Engineer: The target is a secretion system C-terminal sorting domain-containing protein from an Ignavibacteriota bacterium, possibly just one domain of it. The binder is a nanobody, numbered sequentially rather than by an antibody scheme.

Target: MKNLITSVEQIDNIPVDFSLKQNYPNPFNPSTTIEYSIPSRNHVTLKVYDVLGKEVTTLVSDTKPSGNYQVSFDANNLSSGVYFYRIIAGNFQEVRKMILSK

Starting design: QVQLVESGGGLVQAGASLRLSCAASGSSLLDNVVVMGWYRQAPGKQRELVAAIDVEVGFKNYADSVKGRFTISRDRAKNMVYLQMNSLKPEDTAVYYCNFARMVGGRLQSSWGQGTQVTVSS

The predicted pose of the binder on its target:
């Protein structure tokens, strides 16, 4: 079974608001970084979807303290195309588009 | 809501070409569109992606089975999306659906057309 390799790293400063940033690089091949911020302890899910809304993978599903975070996403076993990533943390929800260009 | 109408389907022989068109109405809602695409569903099979184009930079992606034969394009001024289908094979027989994916309130929502039948005979 081939795993999508991810890593999560907390960045220093304490954020004021929730945020989900645009992945970089974008387009990407095959790895990209997604940054998000939560101002208070929350259960966070960060998932990747295809253009039909079908879940491709889960990058984060865990309770996190307040902070700024980075997640590495490796899409080696996915086809080139448009994908979406969505964060849910309490009442905060946001989705962004990313482009895998192999 | 956004309403989508497909046209251009029909019955053709293998090797022929067809051009599908999708017209969108409800122009104020089109500001939130992030991806336009064509999907197809053959009898007894799940609906599958054929081609998609992202609105922002125009990146195009295709199913492996249609690469080199099909081309997606759009006309921004007319809110039209097209699928040029060349070198058609019997395996391409399906109902073809247009889809506009919109970002509304931080959620991805799809609008679908009614579909247009493409039948490719050997």
């Amino acid at each position: 079974m081939k795993n999508l390799i991810t890593s999560v790293e907390q960045i220093d400063n304490i954020p004021v608001d929730f945020s989900l940033k645009q992945n970089y690089p974008n387009p990407f091949n095959p790895s990209t970084t997604i940054e998000y911020s939560i101002p208070s302890r929350n259960h966070v899910t960060l998932k990747v979807y295809d253009v039909l809304g079908k879940e491709v993978t889960t990058l984060v599903s865990d309770t996190k303290p307040s902070g700024n975070y980075q997640v590495s996403f490796d899409a080696n076993n996915l086809s080139s195309g448009v994908y979406f990533y969505r964060i849910i943390a309490g009442n905060f929800q946001e989705v962004r588009k990313m482009i895998l260009s192999k | 809501q956004v309403q989508l109408v497909e046209s251009g389907g029909g019955l053709v022989q293998a090797g022929a070409s067809l051009r599908l068109s999708c017209a969108a109405s409800g122009s104020s809602l089109l500001d939130n569109v992030v991806v336009m695409g064509w999907y197809r569903q053959a009898p007894g099979k799940q609906r599958e992606l054929v081609a998609a184009i992202d609105v922002e930079v125009g990146f195009k992606n295709y199913a492996d089975s249609v690469k080199g034969r099909f081309t997606i394009s759009r006309d921004r001024a007319k809110n039209m999306v097209y699928l040029q289908m060349n070198s058609l094979k019997p395996e391409d027989t399906a109902v073809y659906y247009c889809n506009f994916a919109r970002m509304v309130g931080g959620r991805l929502q799809s609008s679908w057309g009614q579909g247009t039948q493409v039948t490719v005979s050997s």

How does it sit?

Analyst: Every structure and binding outcome here is a computer prediction, not a measurement. The nanobody lies across several target strands and a neighboring loop. In CDR1, V34 and V35 cover target F84, with V35 also reaching V82. In CDR2, D54 pairs with target K97, F59 meets I99 and N61 meets G81. CDR3 sets M103 against target V95 and L108 against F84, while R107 lies near the like-charged R86. Framework Y39 and W112 rest against the target's V51 and L52 loop.

Engineer: What does D54N do, in CDR2?

Analyst: Predicted affinity is lower. D54 lies against target K97 and forms a salt bridge with it, whereas the variant has no reliable pose. Asparagine keeps the size but drops the charge, suggesting that the charge matters.

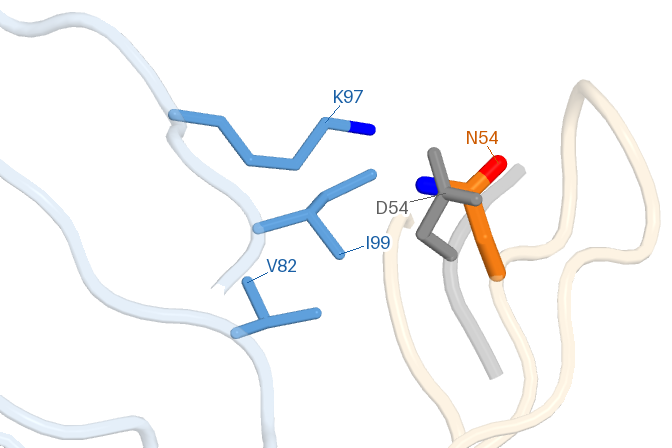
D54N near target V82, K97 and I99, with the old side chain gray, the new one orange and target residues blue. Each close-up shows one of several predicted models, with close polar atoms joined by dashes; the description keeps to bonds found in a majority of the models.

Engineer: And M103I, in CDR3?

Analyst: Predicted affinity is much higher, and this becomes the best design so far. Both side chains contact target V95, so the contacts alone don't explain the gain. The stiffer, branched isoleucine may fit that hydrophobic strand residue more snugly.

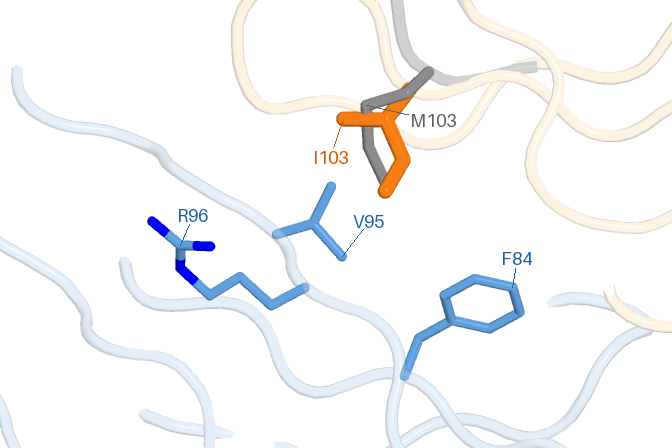
M103I beside target F84, V95 and R96.

Engineer: With I103 in place, what about D54T?

Analyst: It gives much lower predicted affinity. Again the model cannot place the binder with confidence. Threonine, like asparagine, has no negative charge to offer target K97, which is the likely trouble.

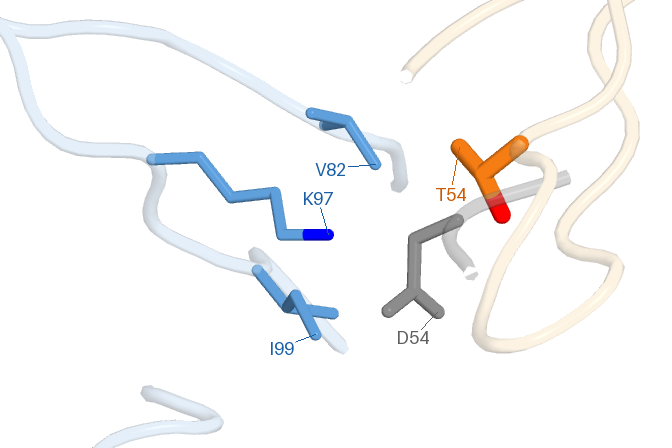
D54T with target V82, K97 and I99.

Engineer: How does N61Q fare, in CDR2?

Analyst: Predicted affinity is far higher, so Q61 joins I103. Glutamine keeps the contact with target G81 and adds a hydrogen bond to the V82 backbone, plausibly through its extra reach. Binder Y39 also gains a hydrogen bond to the backbone of target V51.

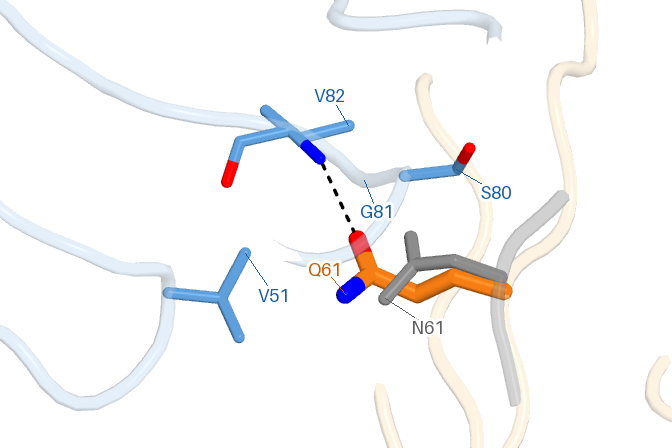
N61Q near target V51, S80, G81 and V82.

Engineer: What happens with Q61T?

Analyst: Predicted affinity is much lower, and Q61 stays. Threonine still touches target G81, but the bond to V82 disappears, as does binder Y39's bond to V51. Binder R107 now leans against target R86. The shorter side chain probably cannot span the gap to V82.

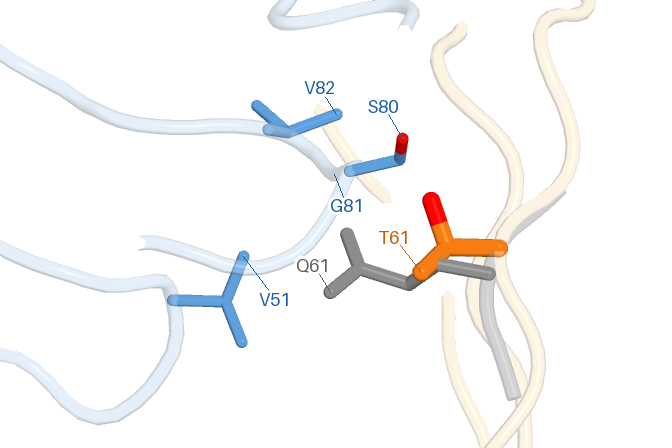
Q61T near target V51, S80, G81 and V82.

Engineer: In CDR3, what does G106D change?

Analyst: The result is lower predicted affinity. In the best design so far, the G106 backbone hydrogen-bonds to target R86. Aspartate gives that up and rests against target Q93, while binder D54 picks up I99. Those contacts apparently don't make up for the change.

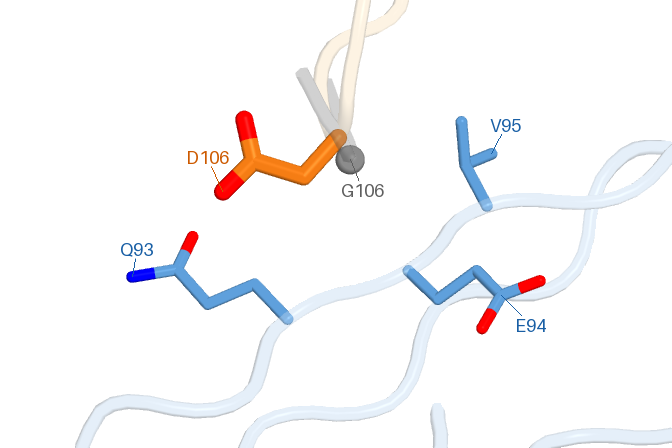
G106D alongside target Q93, E94 and V95.

Engineer: And G106N?

Analyst: Here too predicted affinity is lower, so glycine remains. Asparagine makes the same trade, losing the bond to target R86 and meeting Q93. Since it is neutral, charge alone is unlikely to explain the aspartate result.

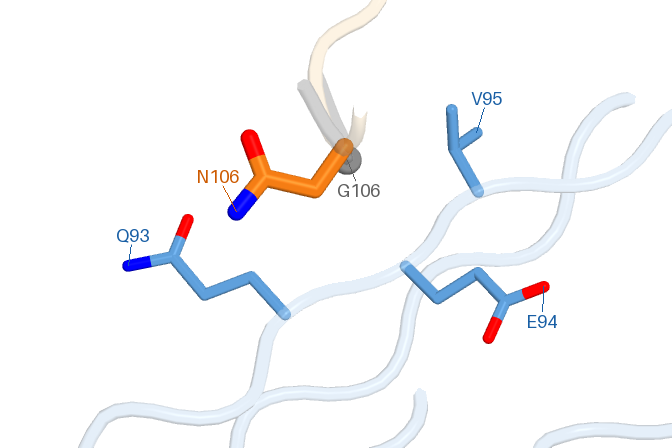
G106N alongside target Q93, E94 and V95.

Engineer: What comes of A101K, also in CDR3?

Analyst: Predicted affinity is higher, and K101 is carried forward with I103 and Q61. Alanine has no consistent contact with the target. Lysine lays its long chain against target V51 and F84 and hydrogen-bonds to the V51 backbone, so both its greasy and polar parts seem useful. Binder G106 loses its bond to target R86, but binder R107 no longer sits near that positive charge, which may also help.

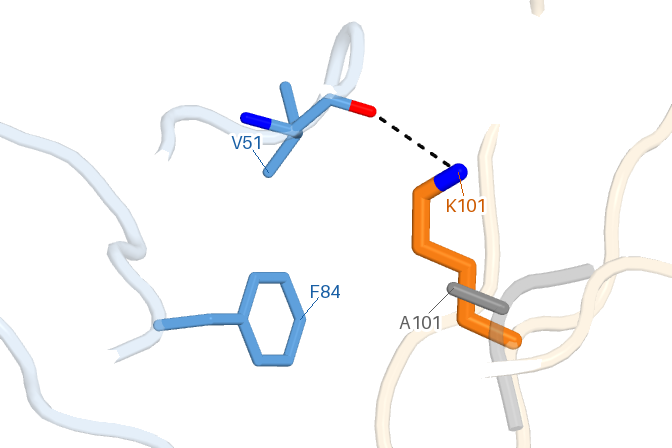
A101K with target V51 and F84.

Engineer: Back in CDR2, what about E56D?

Analyst: Predicted affinity is about the same, and E56 stays. Either acid forms a salt bridge with target K97, so length seems unimportant here. Binder V34 swaps its close contact with K97 for a backbone hydrogen bond to it.

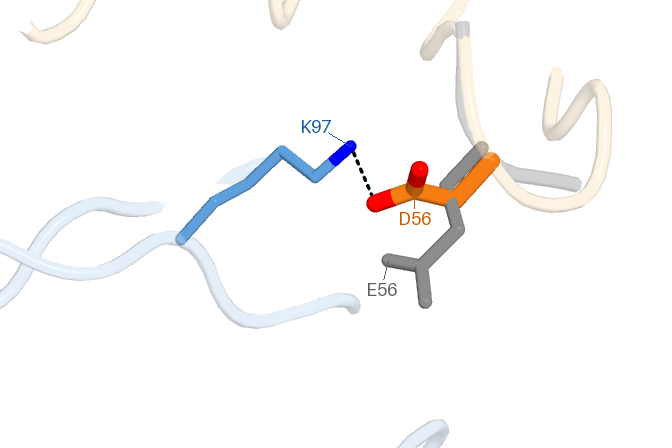
E56D next to target K97.

Engineer: How about F59W, in the same loop?

Analyst: With tryptophan, predicted affinity is lower. Phenylalanine covers target G81, I99 and S101, while the larger ring keeps only the last two. Binder V35 gains contact with target F84, but binder R107 is back near R86. The bulk may be nudging the nanobody out of position.

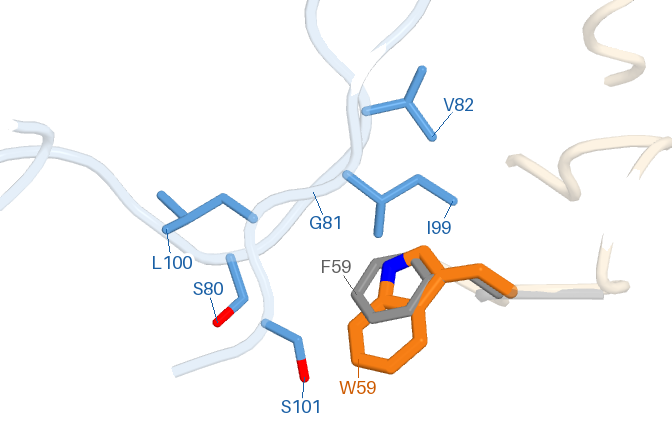
F59W near target G81, I99 and S101.

Engineer: What does L108F do in CDR3?

Analyst: It leaves predicted affinity lower. Leucine sits against target F84 and V95. Phenylalanine keeps both and adds target Y49, and binder I103 now reaches F84. These added contacts don't explain the decline, though the rigid ring may fit less comfortably.

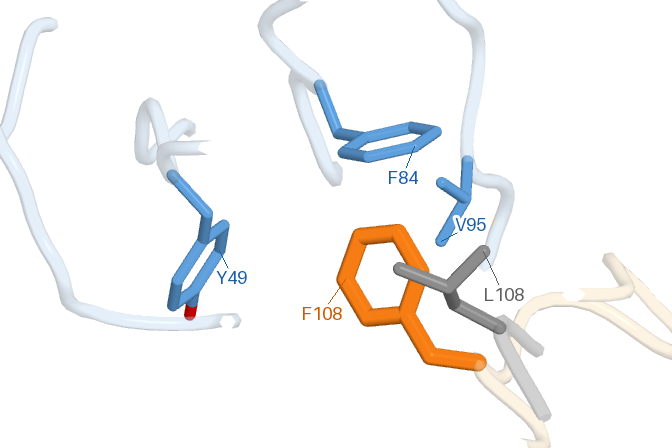
L108F with target Y49, F84 and V95.

Engineer: Returning to position 106, what about G106L?

Analyst: Predicted affinity is essentially unchanged, so glycine is kept. With K101 present, G106 only grazes target Q93, E94 and V95. Leucine lies against E94 and forms a main-chain hydrogen bond with V95. The position can therefore take a side chain, though with no evident gain.

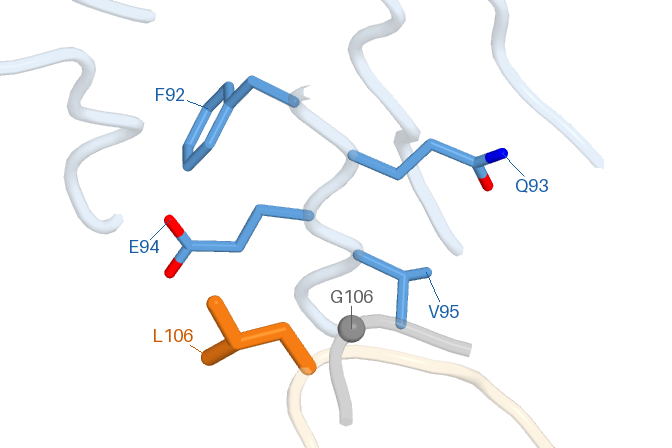
G106L beside target F92, Q93, E94 and V95.

Engineer: And its neighbor, with R107L?

Analyst: There is no real change in predicted affinity. Arginine rests against target Q93, while leucine only brushes Q93 and V95. That suggests the arginine's charge and contact add little overall.

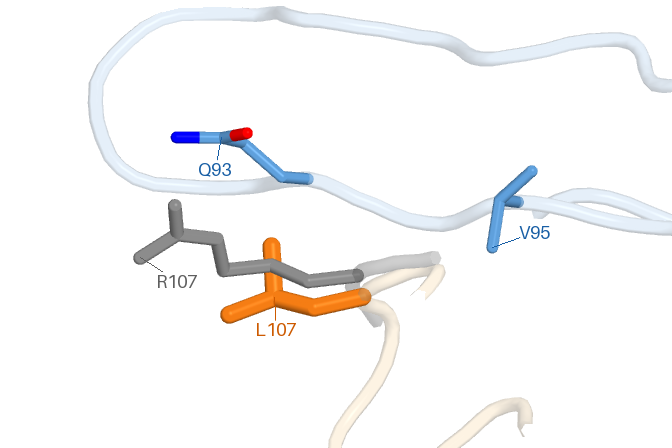
R107L near target Q93 and V95.

Engineer: What about R107M?

Analyst: Predicted affinity again holds level, and R107 remains. Methionine is long and flexible like arginine, yet it too makes only glancing contact with target Q93 and V95. A hydrophobic side chain seems to find little to grip here.

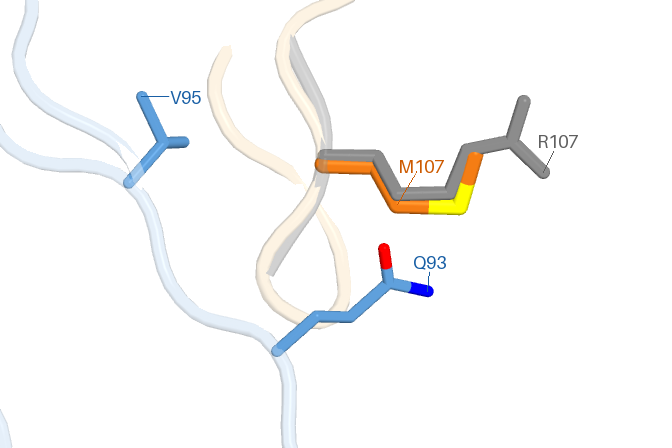
R107M near target Q93 and V95.

Engineer: How does F59L turn out in CDR2?

Analyst: It is a tie in predicted affinity, so F59 stays. Leucine holds target G81 and I99 but lets go of S101. Binder V57 now meets target P27 and I99, and the binder's V34 backbone bonds to K97, perhaps compensating. An aromatic ring appears optional. Both leucine and phenylalanine keep the G81 contact that tryptophan loses.

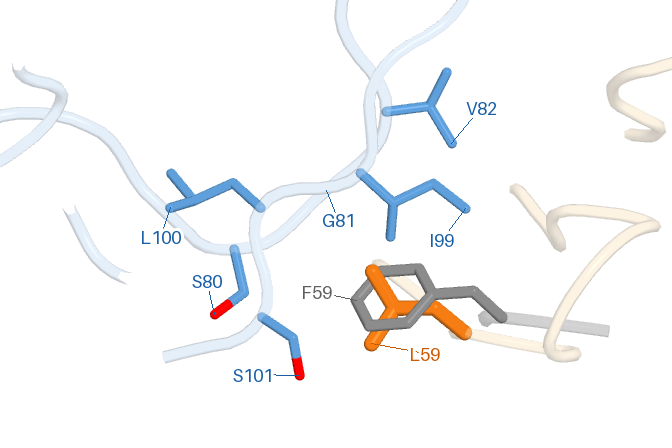
F59L near target G81, I99 and S101.

Engineer: What does Q61N do in this background?

Analyst: Restoring the starting residue makes predicted affinity lower. Asparagine retains target G81 but loses the hydrogen bond to V82, although binder V35 gains contact with F84. Both amides offer the same chemistry, so this points to glutamine's length, as the threonine result does.

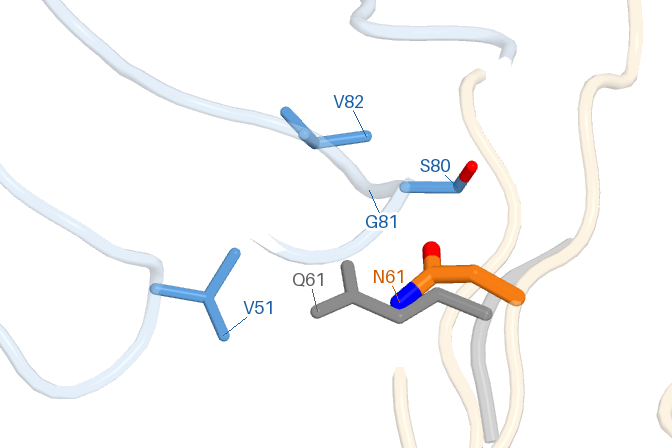
Q61N near target V51, S80, G81 and V82.

Engineer: And D54T, now with Q61 and K101 present?

Analyst: Predicted affinity is far lower. D54 here contacts target I99 as well as K97 and keeps its salt bridge, whereas threonine yields no trustworthy pose. Binder E56 also pairs with K97 in the best design so far, but apparently cannot stand in for D54.

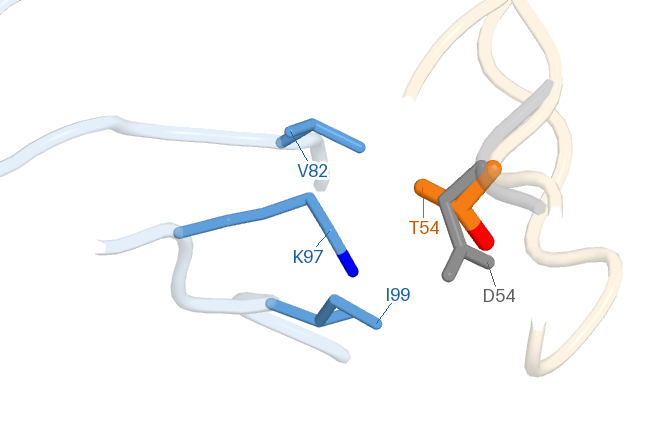
D54T, laid onto the earlier design's pose, with target V82, K97 and I99.

Engineer: What is the effect of K101P in CDR3?

Analyst: Predicted affinity is lower, and lysine stays. Proline scarcely reaches target V51, losing the backbone hydrogen bond and the F84 contact. Binder V34 shifts to a backbone bond with target K97. Binder G106 bonds to target R86 again and binder R107 returns near it, as with alanine at 101. That hints that lysine also influences how CDR3 lies.

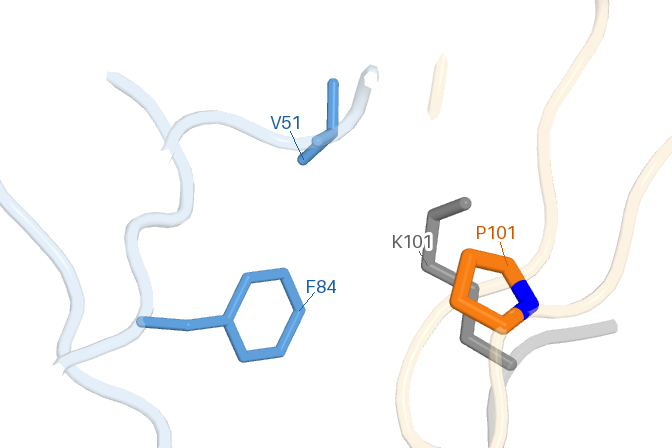
K101P with target V51 and F84.

Engineer: And G106V?

Analyst: This step gives lower predicted affinity. Glycine's faint contacts give way to valine pressing against target Q93. Aspartate and asparagine settle there too, while the tolerated leucine meets E94 and V95. A side chain directed at Q93 may suit this loop poorly, though the contacts don't show why.

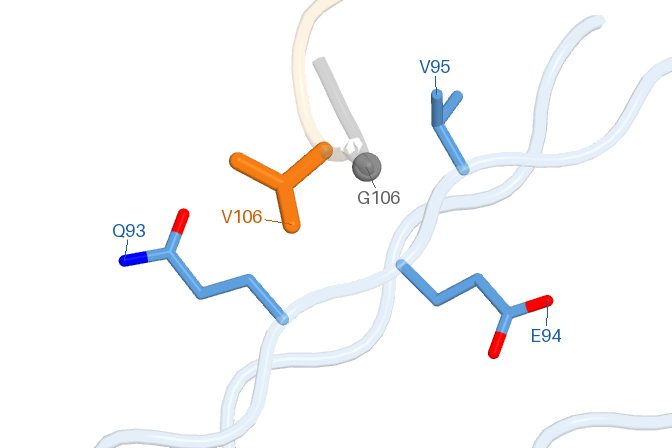
G106V alongside target Q93, E94 and V95.

Engineer: Which design is best overall?

Analyst: It is N61Q+A101K+M103I, with a confidently modelled interface and much higher predicted affinity than the start.

Final design: QVQLVESGGGLVQAGASLRLSCAASGSSLLDNVVVMGWYRQAPGKQRELVAAIDVEVGFKQYADSVKGRFTISRDRAKNMVYLQMNSLKPEDTAVYYCNFKRIVGGRLQSSWGQGTQVTVSS

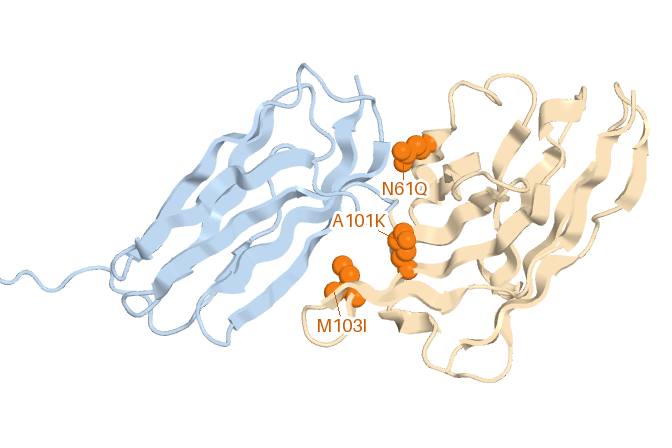
The whole final complex, with the target pale blue, the binder pale orange and the side chains that differ from the start as orange spheres.

Engineer: What does this target want from a binder?

Analyst: The predictions favor an acid at binder position 54 facing target K97, with either aspartate or glutamate at 56 alongside. They favor glutamine at 61, long enough to bond to the target's V82 backbone, and lysine at 101, lying across target F84 and V51 and bonding to the V51 backbone. The hydrophobic surface suits medium-sized side chains: isoleucine at 103 against target V95, leucine at 108 against F84 and V95, and phenylalanine or leucine at 59 against G81 and I99. Binder V34, Y39 and L49 complete the interface but are never varied, and position 107 tolerates both substitutions tried.

The predictions disfavor neutral replacements at binder position 54, shorter side chains at 61, alanine or proline at 101, tryptophan at 59 and phenylalanine at 108. At 106, they favor glycine or leucine over aspartate, asparagine or valine.